# Residue replacements in a nanobody designed against ComR

The target was the HTH-type transcriptional repressor ComR.

Target sequence: MPRPPSYDRDTALSKAVSLFWLKGYHGSSMKQIEQALDMRPGSIYATFGSKDGLFSEALANYAEQGGADLSEHMASYDSIVEGLQAYLRKIAGSCADVDCAPARACLIVKTLLEASNTNQALYSQAQSVLAAIETSFAELLESAKNQGEIAAKTDCRRLARLIQSQIMGLRSMAERNLSAAELEQLGDDMAAILEAYKAQN

Starting nanobody sequence (numbered sequentially, not by an antibody scheme): QWQLVESGGGLVQAGGSLRLSCTASGFAPLLAPKGWYRQTAGNEREWVAFIRFGGVTYYADSVKGRFTISRDNAKNTVYLQMNSLKPEDTAVYYCAAFSGRRSDDENYWGQGTPVTVSS

The two are predicted to dock like this:
């Protein structure tokens, strides 16, 4: 069965995500992109249309990978709340690992901040991605509520925004000179906040 | 658990238009890339259109300029607007979500919605 063209380009997009995560949109020259992707400029333009096209596809690839990773993580847990708590701790552990350098601040958030006054198309895309991530968490929390894990009165959209901000904050704080123990404590504290939302006996 | 549910199929005259919808439910497919495939009797499924999470779209040559794929991430819904329909577009149309990596992906499929284009 023929596959969509985007699947044939995932290796190039993964390399682009790494570059753009490290240097940002404006900090990545075409020469650096050529070197990172091991592609000539003509091939990059033929495949992706422009630097903006490449960045747009890289951002979507990053978001898709993050969604797949969360889905795989949650599949290991019967409890949605415990799965989310473990996910926060997993992020903290990954950020604390010296060998896990590119796990820091979120590319989507970096894009939002960099593009807000400089590239309206990328800004709009980053906004749309973050809104969809909030919706994803809200639906997961609605499932938790329907299973009786969290209080029936919980505003799941509001809690989803809290969880999104925890993840954004945790990954951003990992950019500081915090020790592994301090990051782990932060992850534990963020996970503990969800205890307040568990249904009472 | 998650599901894909297509709607909007039916009988239409050549030159007409039809809009297919695919609504995902459950957690896993919200961030996934999604697409439309179609199948005629005795043939393999053929990809028609594909949309990345961020809105970037791709089309098979046979439908470029006539079909438009779009997504509403707030509703977790993907649409296929089919204009200038031809009898050759007659097929069962399937929504798909791509929940993993490349060749090892487990695609998730809807049940399909039949489209018949009469001459």
């Amino acid at each position: 069965m023929p596959r969509p063209p985007s699947y044939d380009r995932d290796t190039a997009l993964s390399k682009a995500v790494s570059l753009f995560w490290l240097k940002g949109y404006h900090g990545s020259s075409m020469k650096q992109i050529e070197q990172a992707l091991d592609m000539r400029p003509g091939s990059i333009y033929a495949t992706f249309g422009s630097k903006d096209g490449l960045f747009s596809e890289a951002l979507a690839n990053y978001a898709e990978q993050g969604g797949a990773d969360l889905s795989e993580h949650m599949a290991s847990y019967d409890s949605i709340v415990e799965g989310l708590q473990a996910y926060l701790r997993k992020i903290a552990g990954s950020c604390a690992d010296v060998d896990c350098a590119p796990a820091r601040a979120c590319l989507i958030v970096k894009t939002l901040l960099e593009a807000s006054n400089t590239n309206q198309a990328l800004y709009s895309q980053a906004q749309s991605v973050l809104a969809a991530i909030e919706t994803s968490f809200a639906e997961l929390l609605e499932s938790a509520k329907n299973q009786g894990e969290i209080a029936a009165k919980t505003d799941c959209r509001r809690l989803a925004r809290l969880i999104q901000s925890q993840i954004m904050g945790l990954r951003s704080m990992a950019e500081r000179n915090l020790s592994a123990a301090e990051l782990e404590q932060l992850g534990d504290d963020m996970a503990a906040i969800l205890e307040a939302y568990k249904a009472q006996n | 658990q998650w599901q894909l549910v297509e709607s909007g199929g039916g009988l239409v005259q050549a030159g007409g238009s039809l809009r297919l919808s695919c609504t995902a439910s459950g957690f896993a497919p919200l961030l996934a890339p999604k697409g439309w495939y179609r199948q005629t009797a005795g043939n393999e499924r053929e990809w028609v259109a594909f949309i990345r999470f961020g809105g970037v779209t791709y089309y098979a040559d046979s439908v470029k300029g006539r079909f438009t794929i779009s997504r509403d991430n707030a509703k977790n819904t993907v649409y296929l607007q089919m204009n200038s329909l031809k009898p050759e577009d007659t097929a069962v149309y399937y929504c798909a979500a791509f929940s993993g990596r490349r060749s090892d992906d487990e695609n998730y499929w809807g049940q399909g919605t039949p489209v018949t284009v009469s001459s």

All structures and binding effects described here were computed, and none was measured.

## 1. p.Leu30Ile and p.Arg102Leu

With p.Leu30Ile in CDR1 and p.Arg102Leu in CDR3, the variant outperformed the starting design in silico and became the incumbent, carrying both replacements forward. Binder Leu30 had rested against target Thr135 and Ser136, whereas the β-branched Ile30 met Thr135 and Glu139 on the same helix. Binder Arg102 had lacked a stable partner, and Leu102 only grazed target Arg3 and Asp10. A better hydrophobic fit or less positive charge near target Arg3 may have helped, but the two were not separated.

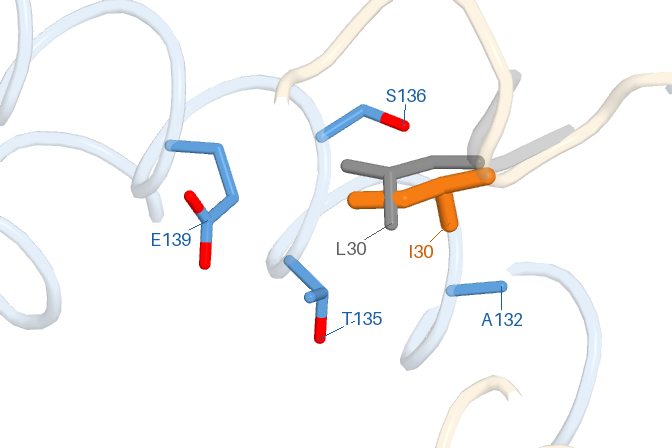
The p.Leu30Ile site beside target Ala132, Thr135, Ser136 and Glu139, with the old side chain gray, the new one orange and target residues blue. These views use one predicted model apiece and draw its polar contacts as dashes; the description keeps to bonds found in a majority of the models.

## 2. p.Pro33Arg and p.Arg101Lys

Predicted binding was essentially unchanged by p.Pro33Arg in CDR1 and p.Arg101Lys in CDR3, and the incumbent stayed. Binder Arg33 kept proline's packing against target Glu64, adding salt bridges to Asp10 and Glu64 and a hydrogen bond to Ser6. Binder Lys101 exchanged arginine's hydrogen bond and packing with target Gln65 for a salt bridge to Glu72. The cost of stripping water from these charges may have offset the new pairings.

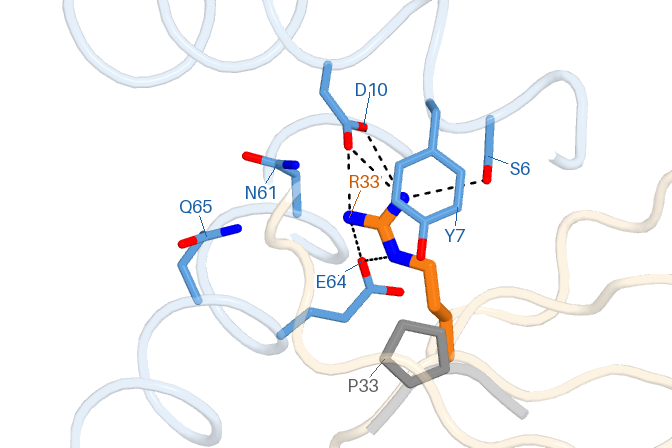
The p.Pro33Arg site with target Ser6, Asp10 and Glu64.

## 3. p.Tyr58Thr and p.Leu102Asn

Combining p.Tyr58Thr in CDR2 with p.Leu102Asn in CDR3 left the modelled interaction about as strong as the incumbent's, and neither was kept. Binder Tyr58 had packed against and hydrogen-bonded to target Arg9, while the shorter Thr58 merely brushed Pro4. Binder Asn102 remained peripheral, near target Arg3. The tyrosine's contacts therefore appeared dispensable.

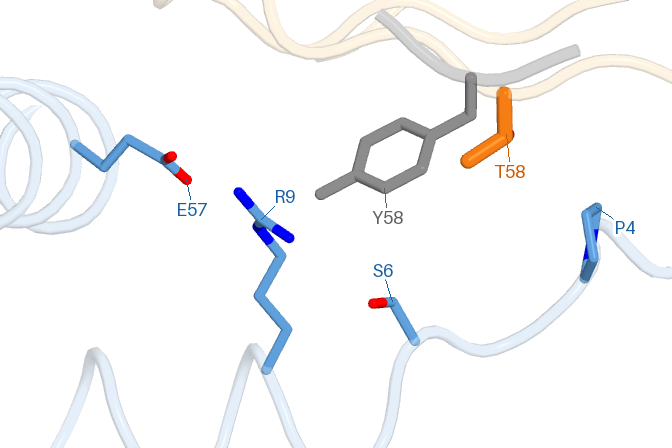
The p.Tyr58Thr site with target Pro4, Ser6, Arg9 and Glu57.

## 4. p.Phe27His and p.Ser99Asp

The variant bearing p.Phe27His in CDR1 and p.Ser99Asp in CDR3 was expected to be a far weaker binder than the incumbent. Binder Phe27 had covered a largely hydrophobic patch formed by target Leu70, Ser71, Met74, Ser136 and Leu140. The more polar histidine made only a hydrogen bond to target Ser143. Binder position 99 skimmed target Ala68 both before and after, and binder Arg101 lost its hydrogen bond to target Gln65. Uncovering the patch was the likelier cause, although the added charge could have contributed.

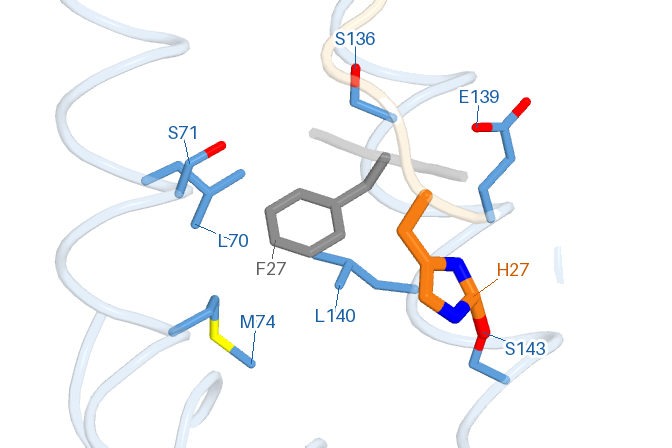
The p.Phe27His site with target Leu70, Met74, Leu140 and Ser143.

## 5. p.Arg52Ser and p.Phe98Glu

Predicted binding became much weaker with p.Arg52Ser in CDR2 and p.Phe98Glu in CDR3. In the incumbent, binder Arg52 formed salt bridges with target Asp10 and Glu64, and binder Phe98 lay against target Pro4. The variant could not be placed reliably, so its contacts were unknown. Serine lacks arginine's reach and charge, which suggested that the acidic target residues had lost an important partner.

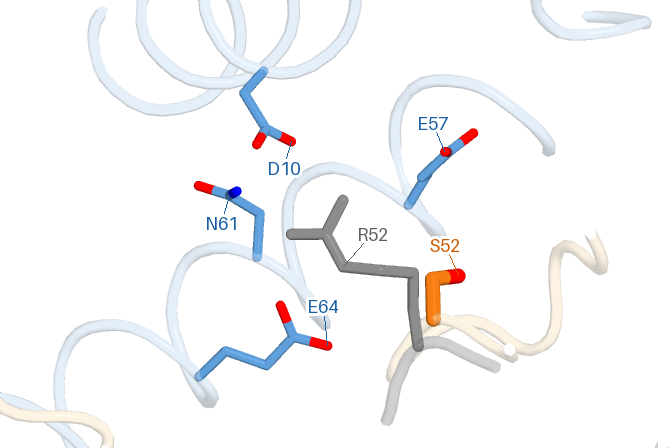
The p.Arg52Ser variant laid onto the earlier design's pose, with target Asp10, Glu57, Asn61 and Glu64.

## 6. p.Tyr58Phe and p.Phe98Glu

Pairing p.Tyr58Phe with p.Phe98Glu roughly matched the incumbent in silico, without displacing it. Lacking the hydroxyl, binder Phe58 lost the hydrogen bond to target Arg9 but lay against Pro5, Ser6 and Arg9. Binder Glu98 scarcely reached target Pro4, and binder Tyr108 gained a hydrogen bond to target Ser71. Tolerance of the glutamate here pointed to p.Arg52Ser as the main liability in variant 5.

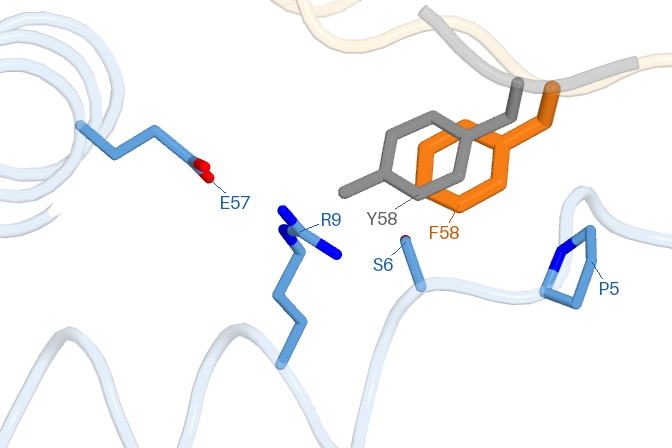
The p.Tyr58Phe site with target Pro5, Ser6, Arg9 and Glu57.

## 7. p.Arg52His and p.Arg101Met

The modelled interaction got far weaker after p.Arg52His and p.Arg101Met. No dependable arrangement of the complex emerged. Histidine, shorter and mostly neutral, was unlikely to reproduce the salt bridge from binder Arg52 to target Glu64, and methionine could not donate the hydrogen bond from binder Arg101 to target Gln65. Either loss may have mattered.

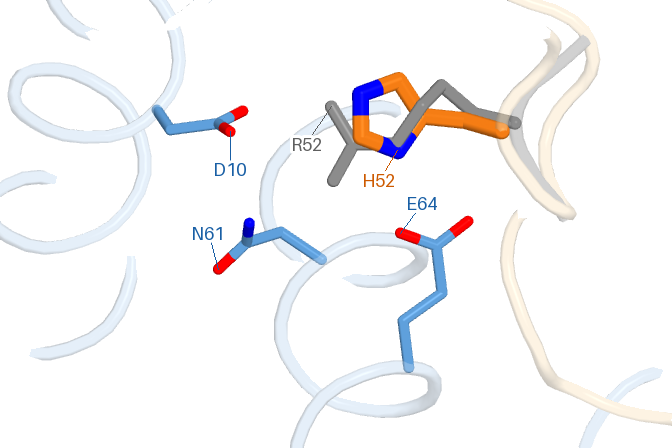
The p.Arg52His site with target Asp10, Asn61 and Glu64.

## 8. p.Ser103Asp and p.Asp105Ser

The CDR3 replacements p.Ser103Asp and p.Asp105Ser made little difference to predicted binding and were not retained. Binder position 103 touched target Arg3 only lightly with either side chain. Binder Ser105 gave up the backbone hydrogen bond that aspartate had made with target Arg3, while framework Arg45 of the binder gained packing against target Met1. This stretch of the loop seemed to contribute little.

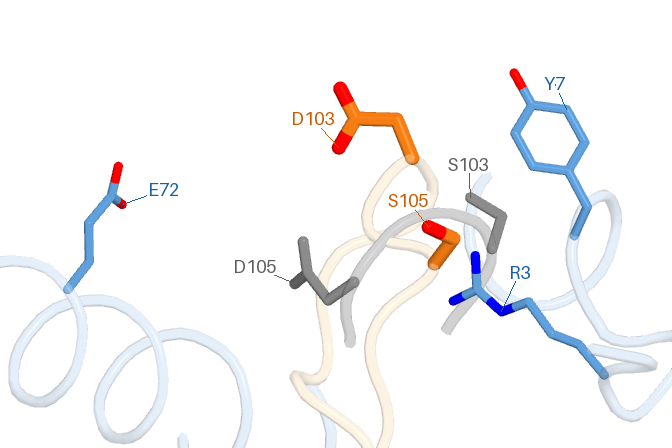
The p.Asp105Ser and p.Ser103Asp sites with target Arg3, Tyr7 and Glu72.

## 9. p.Phe50Trp and p.Arg101Phe

Carrying p.Phe50Trp in CDR2 and p.Arg101Phe in CDR3, this variant underperformed the incumbent in silico. The larger binder Trp50 preserved packing against target Pro4 and extended it to Ser6. Binder Phe101 lost arginine's hydrogen bond to target Gln65 and made only glancing contact with Arg3, Asp10, Asn61 and Glu64. A nonpolar ring probably suited these polar surroundings poorly, though a cost from tryptophan was not excluded.

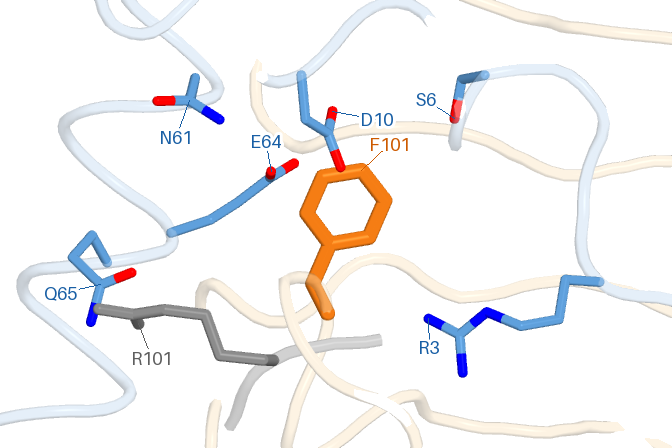
The p.Arg101Phe site with target Arg3, Asp10, Asn61, Glu64 and Gln65.

## 10. p.Tyr58Phe and p.Glu106Lys

With p.Tyr58Phe and the CDR3 replacement p.Glu106Lys, the nanobody was expected to bind about as well as the incumbent, which stayed. Binder Phe58 still leaned on target Arg9, again without the hydrogen bond. Binder Glu106 had only skirted target Arg3, and Lys106 found no lasting partner, consistent with a charge reversal too peripheral to matter.

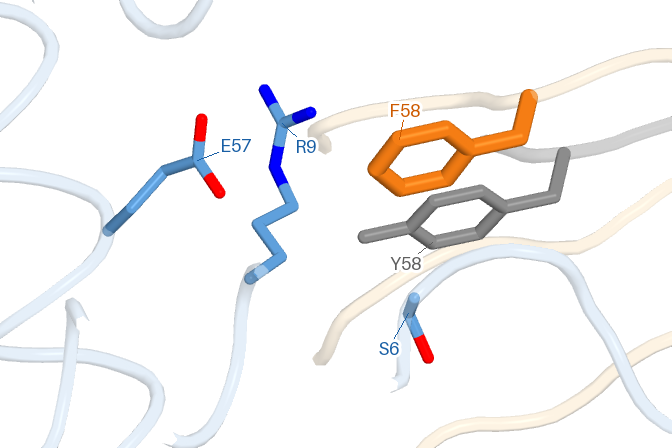
The p.Tyr58Phe site with target Ser6, Arg9 and Glu57.

## 11. p.Phe27Leu and p.Phe53Arg

Introducing p.Phe27Leu in CDR1 and p.Phe53Arg in CDR2 made predicted binding far weaker. Binder Phe53 had nestled among target Ala63, Glu64, Val129 and Ala132, with a backbone hydrogen bond to Glu64. The variant yielded no trustworthy pose. Arginine plausibly brought a charge into a mostly nonpolar site, while leucine may have covered less of the patch beneath binder Phe27.

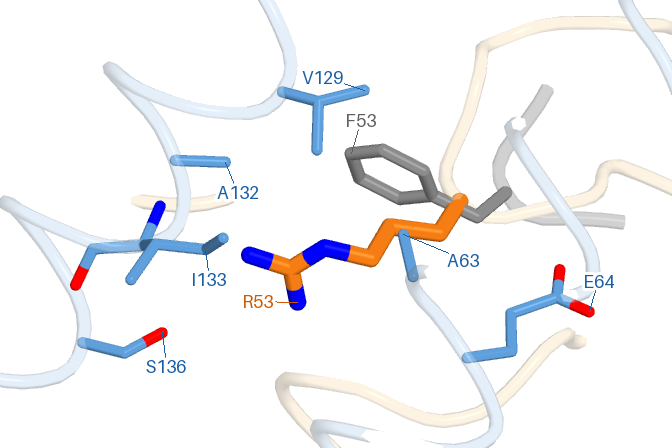
The p.Phe53Arg site with target Ala63, Glu64, Val129 and Ala132.

## 12. p.Arg52Ser and p.Asp104Ser

The combination of p.Arg52Ser and the CDR3 replacement p.Asp104Ser greatly underperformed in silico. Its binding geometry was unresolved. Binder Asp104 had hardly engaged target Arg3, whereas binder Arg52 had both packed against and charge-paired with target Glu64. Alongside variants 5 and 7, this implicated the missing arginine, although it was never replaced alone.

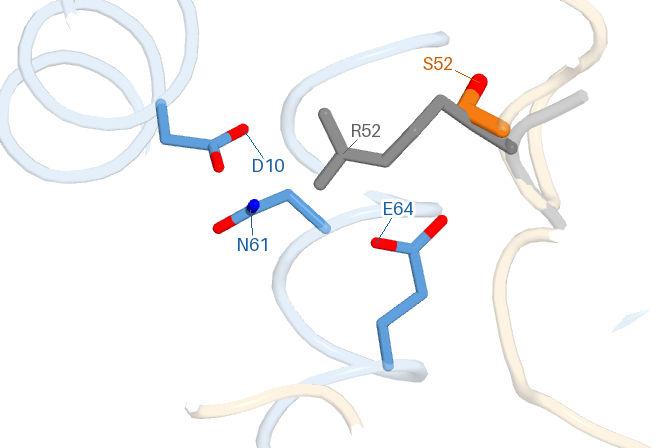
The p.Arg52Ser site with target Asp10, Asn61 and Glu64.

## 13. p.Phe53Leu and p.Gly100Arg

With p.Phe53Leu in CDR2 and p.Gly100Arg in CDR3, the modelled interaction got much stronger, and this variant became the incumbent. Binder Leu53 no longer reached target Ala132 but kept the packing against Ala63, Glu64 and Val129 and the backbone hydrogen bond to Glu64. Binder Arg100 just brushed target Ala68, as glycine had, and also Tyr7.

Elsewhere, binder Phe27 gained contact with target Glu139, and binder Ile30 and Leu31 with target Ser136. Binder Arg52 lost its salt bridge to target Asp10, which thus appeared nonessential. The smaller leucine may have let CDR1 settle closer, and arginine may have complemented the acidic surface, but the contacts did not establish which replacement drove the gain.

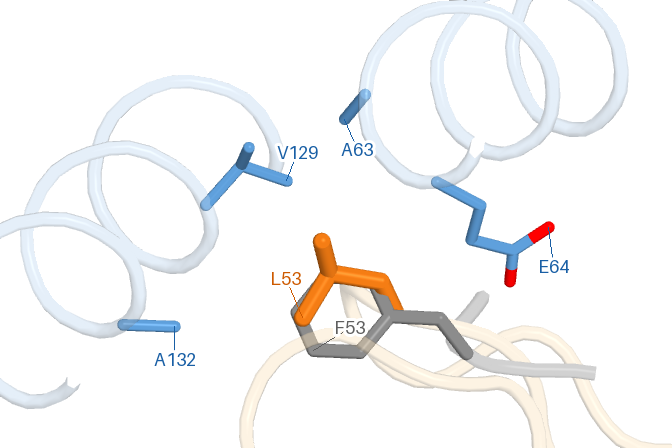
The p.Phe53Leu site with target Ala63, Glu64, Val129 and Ala132.

## 14. p.Phe50Leu and p.Val56Leu

The CDR2 replacements p.Phe50Leu and p.Val56Leu left predicted binding level with the new incumbent's and were not adopted. Binder Leu50 lost the ring's packing against target Pro4 and only grazed Pro2. Binder Leu56, longer than valine, reached target Glu57 as well as Ser56. Binder Tyr58, Asn73 and Arg101 lost packing against target Ser6, Ala132 and Gln65, respectively, suggesting that these contacts allowed some latitude.

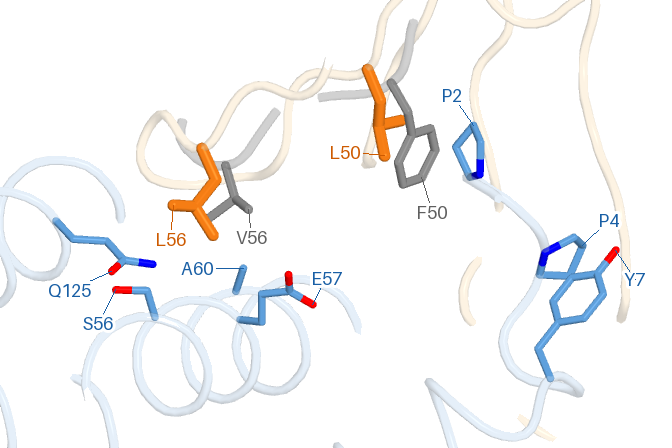
The p.Val56Leu and p.Phe50Leu sites with target Pro2, Pro4, Ser56 and Glu57.

## 15. p.Tyr58Asp and p.Phe98Tyr

Together, p.Tyr58Asp and p.Phe98Tyr were expected to yield a weaker binder. In the incumbent, binder Tyr58 rested against target Ser6 and Glu57 and hydrogen-bonded to the latter, but aspartate held no persistent contact. Binder position 98 shifted from target Tyr7 to Pro4, and the contacts of binder Arg52, Arg100 and Arg101 rearranged. Since binder position 58 had tolerated threonine and phenylalanine, a negative charge near target Glu57 was a plausible, though unisolated, cause.

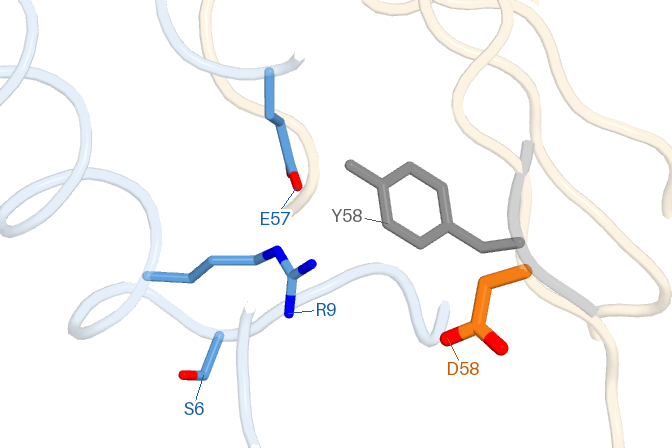
The p.Tyr58Asp site with target Ser6, Arg9 and Glu57.

## 16. p.Phe27Thr and p.Arg101Glu

The modelled interaction got weaker with p.Phe27Thr and p.Arg101Glu. Binder Thr27 left the hydrophobic patch and barely reached target Ser143. The incumbent's Arg101 formed salt bridges with target Asp69 and Glu72, whereas glutamate sat against the like-charged target Asp10. Both replacements looked unfavorable, but binder Arg100 may have partly compensated through a new hydrogen bond to target Gln65 and a salt bridge to Asp69.

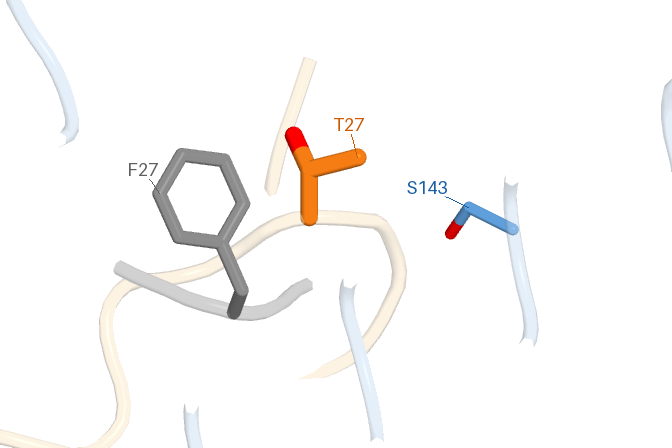
The p.Phe27Thr site near target Ser143, with the old binder laid onto the new pose.

## 17. p.Phe27Pro and p.Arg100Lys

A variant with p.Phe27Pro and p.Arg100Lys underperformed the incumbent in silico. Binder Pro27 retained neither phenylalanine's packing nor its backbone hydrogen bond to target Ser136. Binder Lys100 engaged more than arginine had, forming a salt bridge with target Asp10 and a hydrogen bond to Asn61. These polar gains apparently could not make up for the hydrophobic anchor.

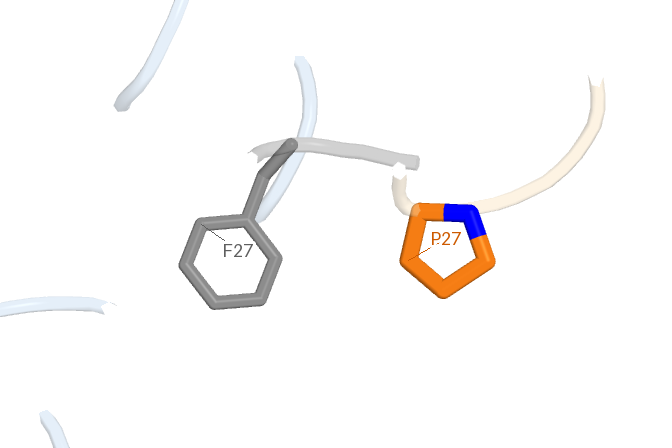
The p.Phe27Pro site, with the old binder laid onto the new pose and no target residue close enough to draw.

## 18. p.Leu53Lys and p.Arg101His

Predicted binding was far weaker with p.Leu53Lys and p.Arg101His, and the incumbent stood. The complex could not be modelled with confidence. As in variant 11, a charge at binder position 53 probably conflicted with the nonpolar surface of target Ala63 and Val129. Binder His101 was also unlikely to sustain the salt bridges to target Asp69 and Glu72.

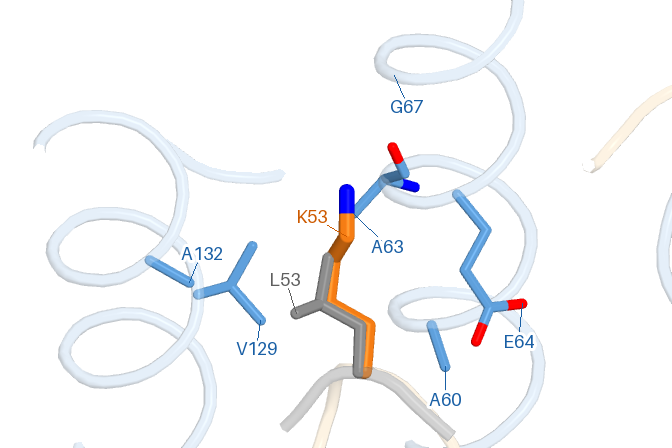
The p.Leu53Lys variant laid onto the earlier design's pose, with target Ala63, Glu64, Val129 and Ala132.

## Final design and predicted preferences of ComR

Variant 13 was the best overall, carrying p.Leu30Ile, p.Phe53Leu, p.Gly100Arg and p.Arg102Leu. Its interface was confidently modelled, and it was expected to be a far stronger binder than the starting nanobody.

Final sequence: QWQLVESGGGLVQAGGSLRLSCTASGFAPILAPKGWYRQTAGNEREWVAFIRLGGVTYYADSVKGRFTISRDNAKNTVYLQMNSLKPEDTAVYYCAAFSRRLSDDENYWGQGTPVTVSS

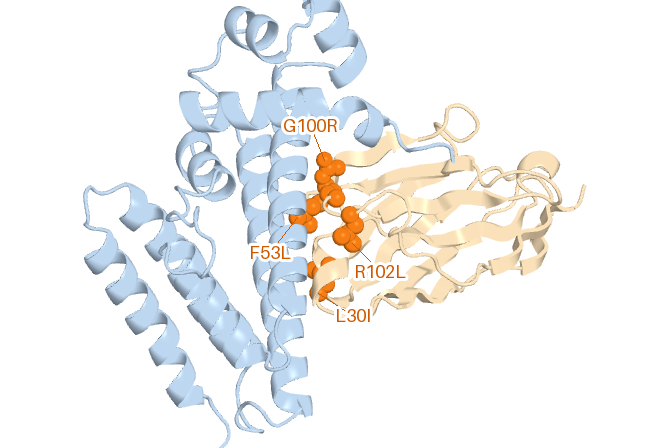
The final complex, with the target pale blue, the binder pale orange and side chains differing from the start as orange spheres.

The predictions favored hydrophobic anchors on the target's helices, combined with positive charges facing its acidic residues. In the binder, this meant a large nonpolar ring at position 27 over target Leu70, Met74 and Leu140, aliphatic residues at 30 and 31 near target Ala132 and Ser136, and a nonpolar residue such as leucine at 53 against target Ala63 and Val129. Arginine was preferred at binder position 52, paired with target Glu64, and a long basic side chain at 101, facing target Gln65, Asp69 and Glu72.

Binder positions 56, 103, 105 and 106 tolerated the replacements tried, and extra salt bridges did not guarantee stronger predicted binding. Because replacements came in pairs, these preferences remained inferences. Within that limit, the predictions favored avoiding small or polar residues at binder position 27, loss of arginine at 52, positive charge at 53, aspartate at 58, and neutral or acidic side chains at 101.